Client: The target is an EndoU domain-containing protein from Clostridium.

Target sequence: MDGIRCPESKNSSFPDGEGSKTSYVKSIDDLKNTENFKDSALKHILEGEINKRGKAVGFHYEGFPTTKGSVIEGTKSTPDNLGLYTGKVEVSGVPKISNGGQSTFFPENWTAQDVVDAINEAFTNKEFVQGTRNTYRGKTVSGLKIEMYIDDVTNKIISAFPKQ

Starting nanobody: EVQLVESGGGLVKPGGSLRLSCAASGFTFSIYPLAWFRQAPGKEREFVSKISVFGNTYYADSVKGRFTISRDNAKNSLYLQMNSLRAEDTAVYYCARLGFRRSGADFIWGQGTLVTVSS

In silico complex, binder last:
Amino acid sequence: MDGIRCPESKNSSFPDGEGSKTSYVKSIDDLKNTENFKDSALKHILEGEINKRGKAVGFHYEGFPTTKGSVIEGTKSTPDNLGLYTGKVEVSGVPKISNGGQSTFFPENWTAQDVVDAINEAFTNKEFVQGTRNTYRGKTVSGLKIEMYIDDVTNKIISAFPKQ
Amino acid sequence: EVQLVESGGGLVKPGGSLRLSCAASGFTFSIYPLAWFRQAPGKEREFVSKISVFGNTYYADSVKGRFTISRDNAKNSLYLQMNSLRAEDTAVYYCARLGFRRSGADFIWGQGTLVTVSS
């Protein structure tokens, strides 16, 4: 009796039975509160990129519609008590090499706007990581740790990802 | 034990309003997205509304502009304000705790509360 079947949707990284075309963020331009992010930062975080050296970088959230970043099948960890997990990553078919090929991911049950909101919250309480050029760490109210690279000229986020 | 208990259902005339509540216990409420679903007689359960851990809200097209989802993390409670009710809103309404996985296999459901919209 308690089971339910929800409509399928390409934005249904969350099983909420959405059929609404306005319920989910479909593009980076639809995200709110992005003023702390450099121009390409959200693309880097939500989709991943191939940098000028041809290396796959970024991709820390699986719920955004993209053809670039993907997690290699069978490599996802079990989510921790905050919903964070890891997996081996490809971007546009290029395997990530850094960090053993892995990314740490924001929870699957979040929306892309939740990712932006979480990073902004961590940004408000960020602390510089000694011994680095541009690395900062902050936390959300729920205790989720976020590491950020911040451009020292503009004070804007270049990249951000959760820490376990 | 993890529990979700809905209340506030009842009989209401078209154009009327109801407020549903869902009391949660047995888990850390603030780190989960929450949702309302409904099931009309003879139909499959369908999505109504979702609220994220950061308070971002999402609605089915059929209820957008009439229903408002909210959460109070201090009270471990989820709400659905239902305005301008129509006969087609008649259903059993369920609150749900969404899981961490995309698949939804780990949803937790309440028992439901009946809303009847009739003249």
């Amino acid at each position: 009796m308690d089971g339910i079947r929800c409509p399928e949707s390409k934005n249904s990284s969350f099983p909420d039975g959405e059929g609404s075309k306005t319920s989910y963020v479909k593009s980076i331009d639809d995200l709110k509160n992005t003023e702390n992010f450099k121009d390409s930062a959200l693309k880097h975080i939500l989709e991943g990129e191939i940098n000028k050296r041809g290396k796959a970088v970024g991709f820390h959230y699986e719920g955004f519609p993209t053809t670039k970043g993907s997690v290699i099948e069978g490599t996802k960890s079990t989510p921790d008590n905050l919903g964070l997990y890891t997996g081996k990553v490809e971007v546009s078919g290029v395997p990530k090499i850094s960090n053993g090929g892995q990314s740490t991911f924001f929870p699957e049950n979040w929306t892309a706007q939740d990712v932006v909101d979480a990073i902004n919250e961590a940004f408000t309480n960020k602390e510089f990581v000694q011994g680095t050029r541009n690395t900062y760490r902050g936390k959300t109210v729920s205790g989720l740790k976020i590491e950020m690279y911040i451009d020292d000229v503009t004070n804007k986020i270049i990249s951000a990802f959760p820490k376990q | 034990e993890v529990q979700l208990v809905e209340s506030g259902g009842g009989l209401v005339k078209p154009g009327g309003s109801l407020r549903l509540s869902c009391a949660a216990s047995g888990f850390t409420f603030s780190i989960y997205p929450l949702a309302w679903f409904r099931q009309a007689p003879g139909k499959e359960r369908e999505f109504v509304s979702k609220i994220s851990v950061f308070g971002n809200t999402y609605y089915a097209d059929s209820v957008k502009g009439r229903f408002t989802i909210s959460r109070d993390n201090a009270k471990n409670s989820l709400y659905l304000q239902m305005n301008s009710l129509r006969a087609e809103d008649t259903a059993v309404y369920y609150c749900a705790r969404l899981g961490f996985r995309r698949s939804g296999a780990d949803f937790i459901w309440g028992q439901g509360t009946l809303v009847t919209v009739s003249s």

Consultant: Every structure and binding outcome here is a computed prediction, not a measurement.

Client: Numbering sequentially along each chain, binder Asn56 rests against target Gln113 and hydrogen-bonds to Asp114 and Asp117. Briefly, what does asparagine 56 to threonine do to binding?

Consultant: It is predicted to impair it severely, leaving no reliable bound arrangement. The shorter, branched threonine probably cannot reach both aspartates.

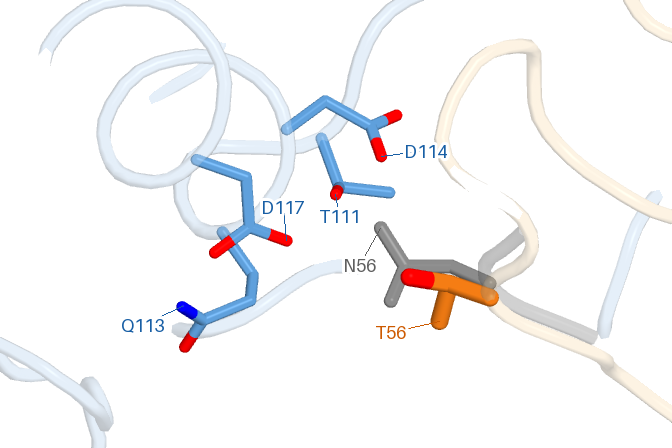
Asparagine 56 to threonine, with the old side chain gray, the new one orange, and target Gln113, Asp114 and Asp117 blue. Throughout, dashed lines are the polar contacts of just the one model drawn; some don't hold up in repeat predictions, and the text doesn't count them.

Client: Binder Phe100, in CDR3, lies against target Pro79, Asn81, Leu82 and Gly83. Tell me what phenylalanine 100 to serine does to affinity.

Consultant: It lowers predicted affinity sharply, and no convincing complex emerges. Serine is presumably too small and polar to replace a ring covering that loop.

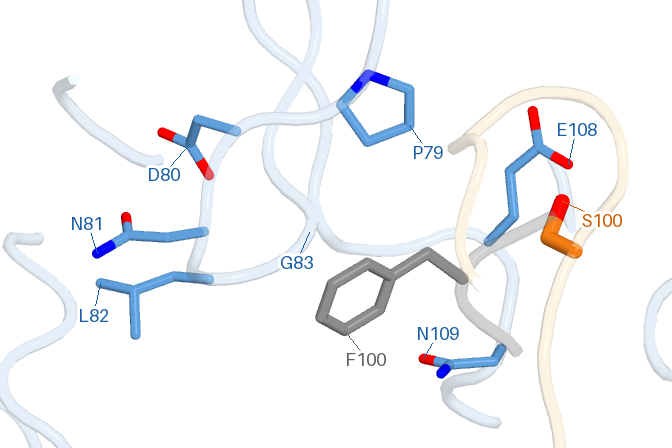
Phenylalanine 100 to serine, overlaid on the earlier pose, near target Pro79, Asn81, Leu82 and Gly83.

Client: The backbone of binder Gly99 hydrogen-bonds to target Asn109. Is the glycine 99 to alanine design worse at binding than the baseline, our best so far?

Consultant: Yes, it is predicted to be far worse, with no dependable placement. The loop may need a backbone shape that only glycine adopts easily.

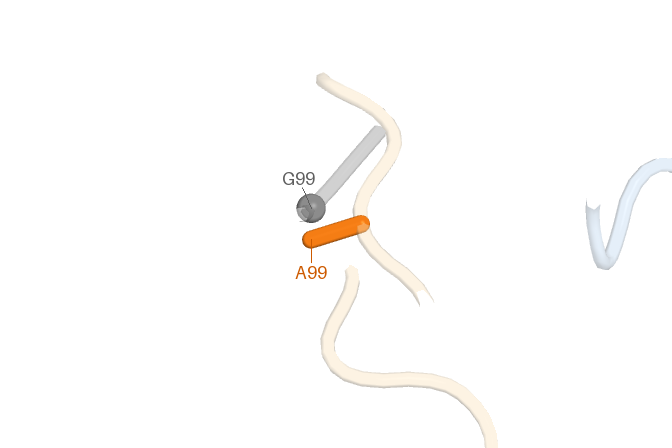
Glycine 99 to alanine, overlaid on the earlier pose, with no target residue close enough to draw.

Client: At that same contact with target Asn109, pick the word for binding after glycine 99 to tyrosine: stronger or weaker?

Consultant: Much weaker in the prediction, again without a settled complex. Both a methyl group and a large ring fare badly, suggesting that having a side chain is itself the problem. The starting design remains the baseline.

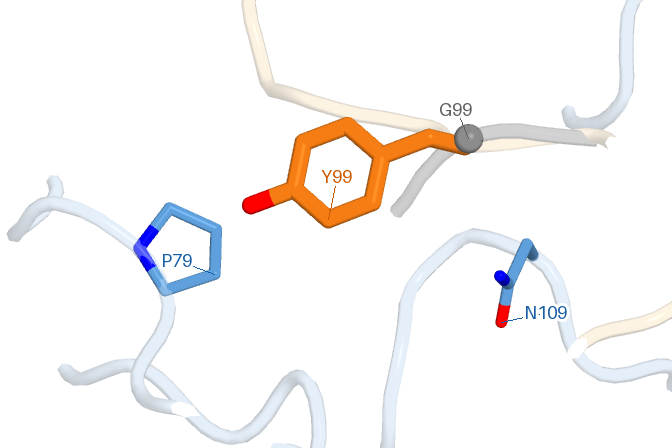
Glycine 99 to tyrosine, overlaid on the earlier pose, near target Pro79 and Asn109.

Client: Binder Leu98 only grazes target Asn109. Is leucine 98 to glutamine a gain-of-affinity mutation?

Consultant: Yes, predicted affinity improves, and this becomes the baseline. Gln98 sits against target Phe14 and Asn109. The binder shifts, bringing its Ala35 and Phe47 onto target Phe14 and its Phe37 onto target Ser12. An amide probably suits this partly polar spot better than leucine does.

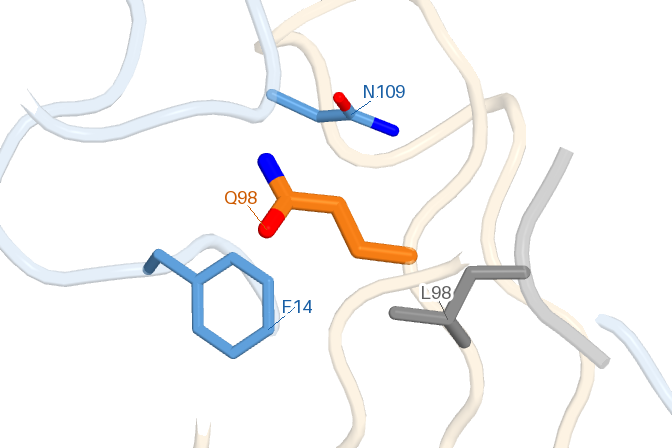
Leucine 98 to glutamine, with target Phe14 and Asn109.

Client: Binder Lys50 leans on target Phe14. Would the lysine 50 to phenylalanine design bind less well than the baseline?

Consultant: No, it is expected to bind about as well, so lysine stays. Phe50 contacts target Phe14, Tyr24 and Thr111, but binder Tyr58 loses its hydrogen bond to Thr111. The added aromatic packing may be offset by such losses.

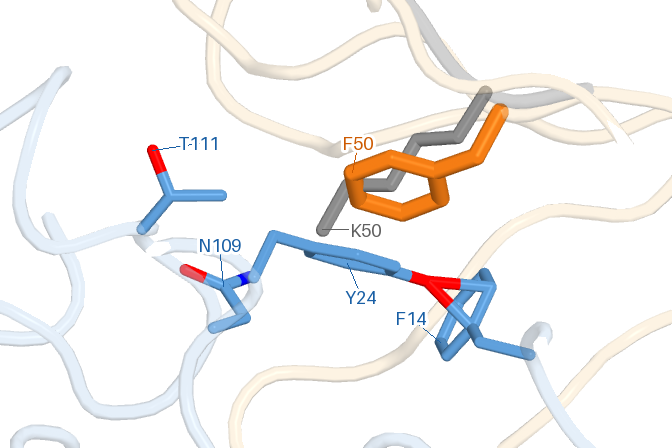
Lysine 50 to phenylalanine, with target Phe14, Tyr24 and Thr111.

Client: Binder Arg102 forms a salt bridge with target Asp16, touches Gly17, and hydrogen-bonds to Tyr61, Glu108 and Trp110. In brief, how does arginine 102 to proline affect binding?

Consultant: It improves modelled binding and is carried forward. Pro102 merely rests on target Glu108. As the binder moves, its Gln98 gains a backbone hydrogen bond to target Asn109, while some packing on target Ser12 and Phe14 disappears. The contacts don't explain the gain, though proline might usefully stiffen CDR3.

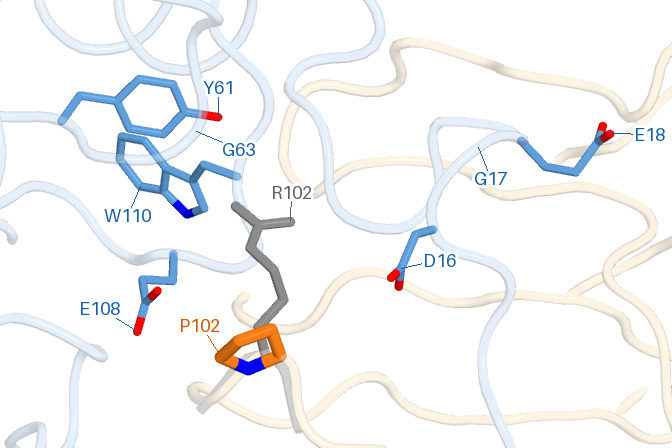
Arginine 102 to proline, with target Asp16, Gly17, Tyr61, Glu108 and Trp110.

Client: Binder Phe107 hardly reaches target Phe14. What does phenylalanine 107 to aspartate do to affinity?

Consultant: It raises predicted affinity and joins the baseline. The binder resettles, with its Asp107, Ala35, Ala96 and Gln98 all against target Phe14. Aspartate is no obvious partner for a ring, so the benefit may come from a smaller side chain making room.

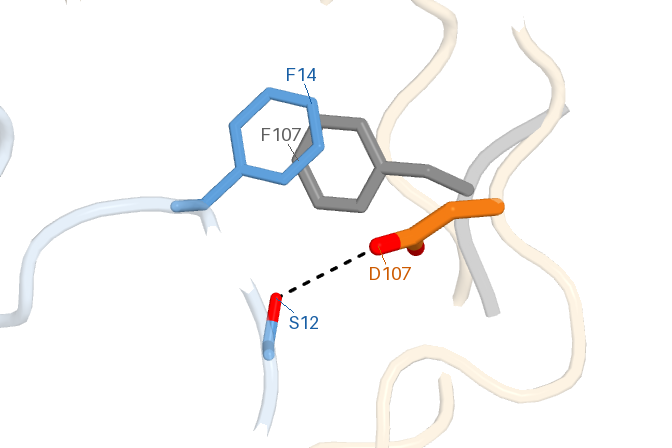
Phenylalanine 107 to aspartate, with target Ser12 and Phe14.

Client: Binder Lys50 now hydrogen-bonds to the backbone of target Asn109. In this setting, is lysine 50 to phenylalanine worse than the baseline?

Consultant: No, their computed binding is comparable, and the baseline stands. Phe50 meets target Phe14, but the lysine's bond goes, as does the one from binder Tyr58 to target Thr111. It looks like an even trade of polar contacts for packing.

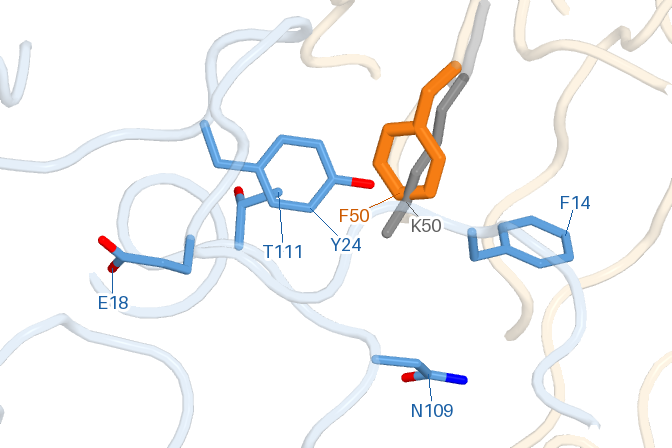
Lysine 50 to phenylalanine, with target Phe14, Tyr24, Asn109 and Thr111.

Client: Binder Phe54 nestles against target Trp110, Asp114, Asp117 and Ala118, while binder Gln98 contacts target Phe14 and Asn109. With phenylalanine 54 to tyrosine plus glutamine 98 to leucine, is binding stronger or weaker?

Consultant: Far weaker, the prediction says, with no trustworthy docking, so neither is kept. The added hydroxyl might crowd the target's helix, or the lost amide might matter. This design cannot separate the two.

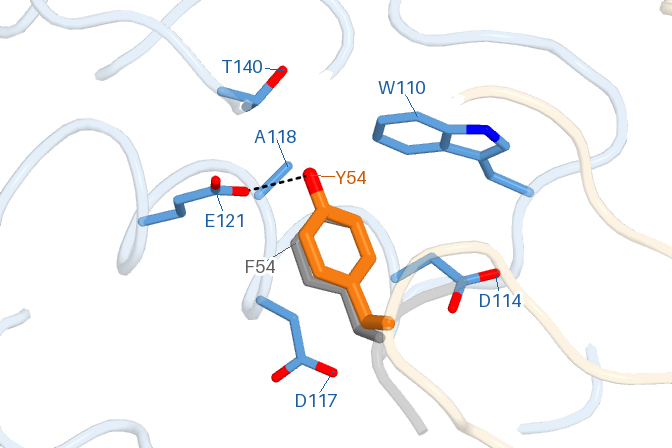
Phenylalanine 54 to tyrosine, with target Trp110, Asp114, Asp117 and Ala118.

Client: Binder Ser52 hydrogen-bonds to target Asp114, and binder Tyr58 both touches and hydrogen-bonds to target Thr111. Do serine 52 to lysine and tyrosine 58 to aspartate together gain affinity?

Consultant: No, they greatly reduce predicted affinity and are dropped. No clear binding mode appears. Lysine may be too long for serine's place, and aspartate removes a ring while adding negative charge near an acidic surface. Either or both could be responsible.

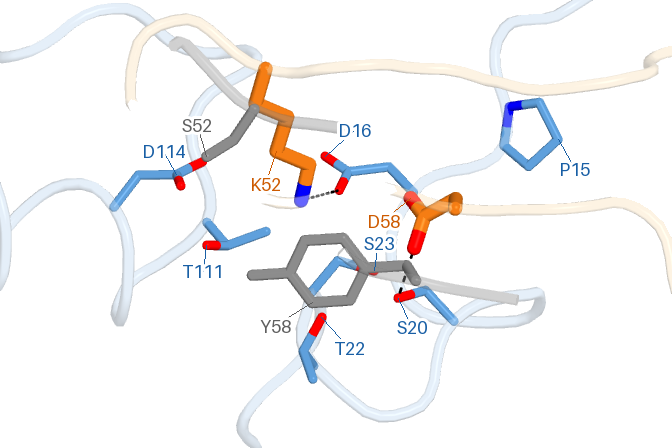
Serine 52 to lysine and tyrosine 58 to aspartate, with target Asp16, Thr111 and Asp114.

Client: Binder Pro33, in CDR1, sits against target Asn109. Would the proline 33 to asparagine design bind less well than the baseline?

Consultant: Yes, less well as modelled, so proline stays. Asn33 hydrogen-bonds to the backbone of target Asn109, and binder Lys50 gains a salt bridge with target Asp16. However, binder Gln98 loses its backbone bond to Asn109, and binder Phe100 leaves target Asn81. Proline's rigidity may help keep these contacts aligned.

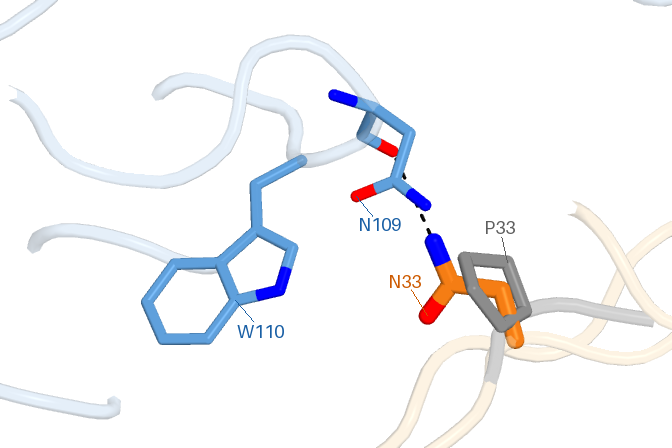
Proline 33 to asparagine, with target Asn109 and Trp110.

Client: Binder Tyr32 just brushes target Asn109, and binder Pro102 rests on target Glu108. Briefly, what do tyrosine 32 to tryptophan and proline 102 to methionine do to binding?

Consultant: They improve predicted binding, and both enter the baseline. Trp32 still makes only a glancing contact. Met102 lies along target Asp16, Gly17, Glu108 and Asn109, and bonds backbone to backbone with Glu18. With the binder repositioned, its Lys50 and Gln98 engage target Asp16, and its Ser103 backbone bonds to that of target Ser12. Flexible methionine plausibly fills the space between two target loops, but neither mutation can be credited alone.

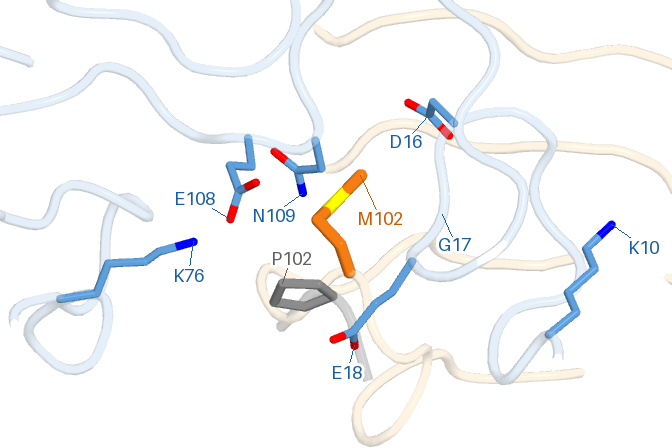
Proline 102 to methionine, with target Asp16, Gly17, Glu18, Glu108 and Asn109.

Client: Binder Gln98 now touches target Phe14 and Asn109, hydrogen-bonding to Asp16 and, through its backbone, to Asn109. Tell me what glutamine 98 to leucine alone does to affinity.

Consultant: It lowers computed affinity steeply, so glutamine is retained. Leu98 keeps the Phe14 contact and the backbone bond, but cannot hydrogen-bond to Asp16. The binder shifts, and its Ala35, Lys50 and Phe100 lose contacts too. Glutamine's ability to combine packing with polar bonding likely matters here.

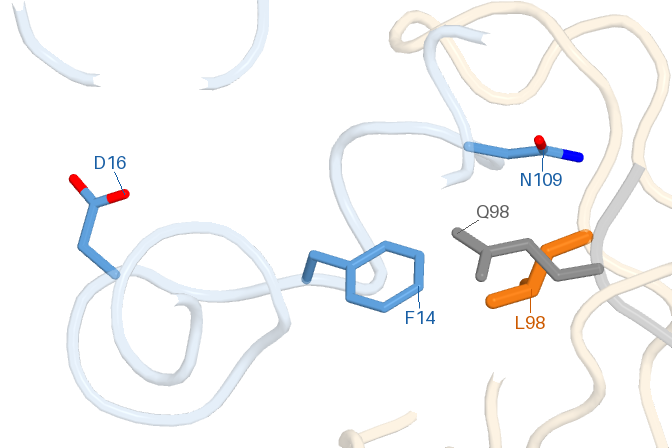
Glutamine 98 to leucine, with target Phe14, Asp16 and Asn109.

Client: Binder Asp107 lies against target Phe14. Is the aspartate 107 to tyrosine design worse at binding than the baseline?

Consultant: Yes, far worse by prediction, and it is set aside. Tyr107 finds no lasting contact, and the displaced binder's Ala35 and Gln98 come off target Phe14. As with the original phenylalanine, a bulky ring here probably obstructs that packing.

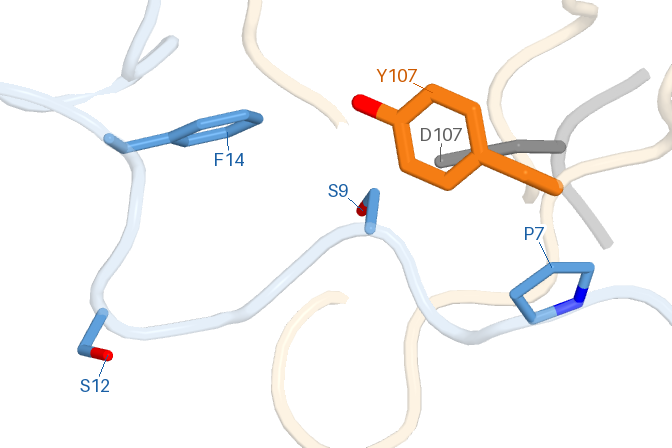
Aspartate 107 to tyrosine, with target Pro7, Ser9, Ser12 and Phe14.

Client: Binder Lys50 now forms a salt bridge with target Asp16, touches Tyr24 and bonds to the Asn109 backbone. For lysine 50 to glutamate, which word fits: stronger or weaker?

Consultant: Weaker, by a large predicted margin, so lysine remains. Glu50 pairs with target Lys21 and hydrogen-bonds to Tyr24, but the binder moves, and its Gln98 and Gly99 lose their bonds to target Asp16 and Asn109, respectively. Since neutral phenylalanine is tolerated in earlier baselines, repulsion from Asp16 may matter more than losing the positive charge.

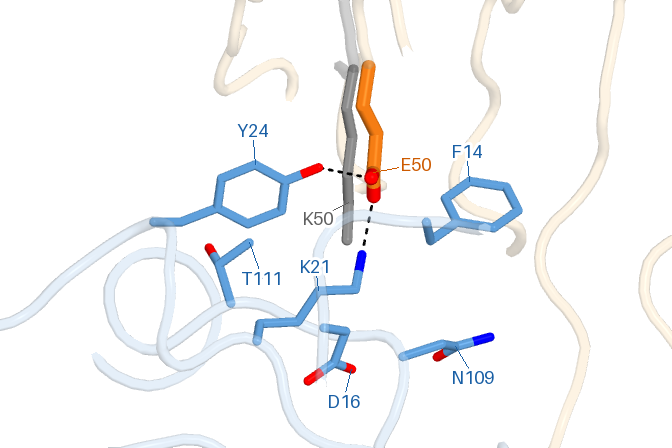
Lysine 50 to glutamate, with target Asp16, Lys21, Tyr24 and Asn109.

Client: Which design is best overall?

Consultant: The one combining tyrosine 32 to tryptophan, leucine 98 to glutamine, arginine 102 to methionine (by way of proline) and phenylalanine 107 to aspartate. It is predicted to bind far better than the start, with a confidently modelled interface.

Its sequence: EVQLVESGGGLVKPGGSLRLSCAASGFTFSIWPLAWFRQAPGKEREFVSKISVFGNTYYADSVKGRFTISRDNAKNSLYLQMNSLRAEDTAVYYCARQGFRMSGADDIWGQGTLVTVSS

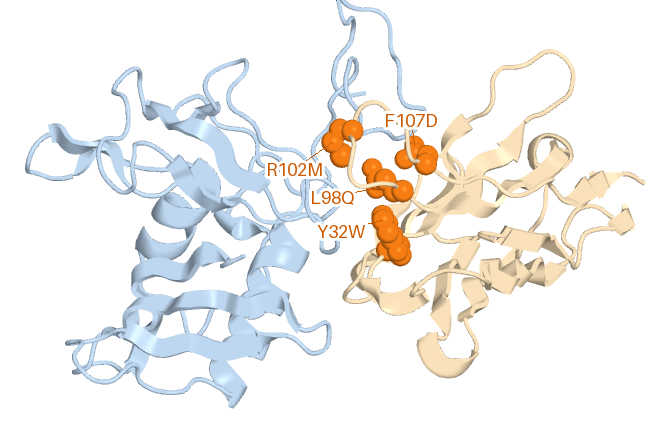
The whole final complex, with the target pale blue, the binder pale orange and the side chains that differ from the start as orange spheres.

Client: What does this target want from a binder?

Consultant: In CDR3, the predictions favor glutamine at 98 against target Phe14, Asp16 and Asn109, glycine at 99, and a phenylalanine ring at 100 over the target's Pro79 to Gly83 loop. They prefer small aspartate to an aromatic ring at 107. At 102 they favor uncharged residues: proline over arginine, then methionine when paired with Trp32.

In CDR1, they favor Pro33 beside target Asn109, and in CDR2, the Asn56 amide facing target Asp114 and Asp117. Binder Ser52, Phe54 and Tyr58 supply hydrogen bonds and aromatic packing around that same helix and seem worth keeping, though the evidence comes only from paired mutations. Position 50 accepts lysine or, in earlier baselines, phenylalanine.

The predictions argue against negative charge at binder position 50, asparagine at 33, threonine at 56, leucine at 98, a side chain at 99, a small polar residue at 100 and a bulky ring at 107.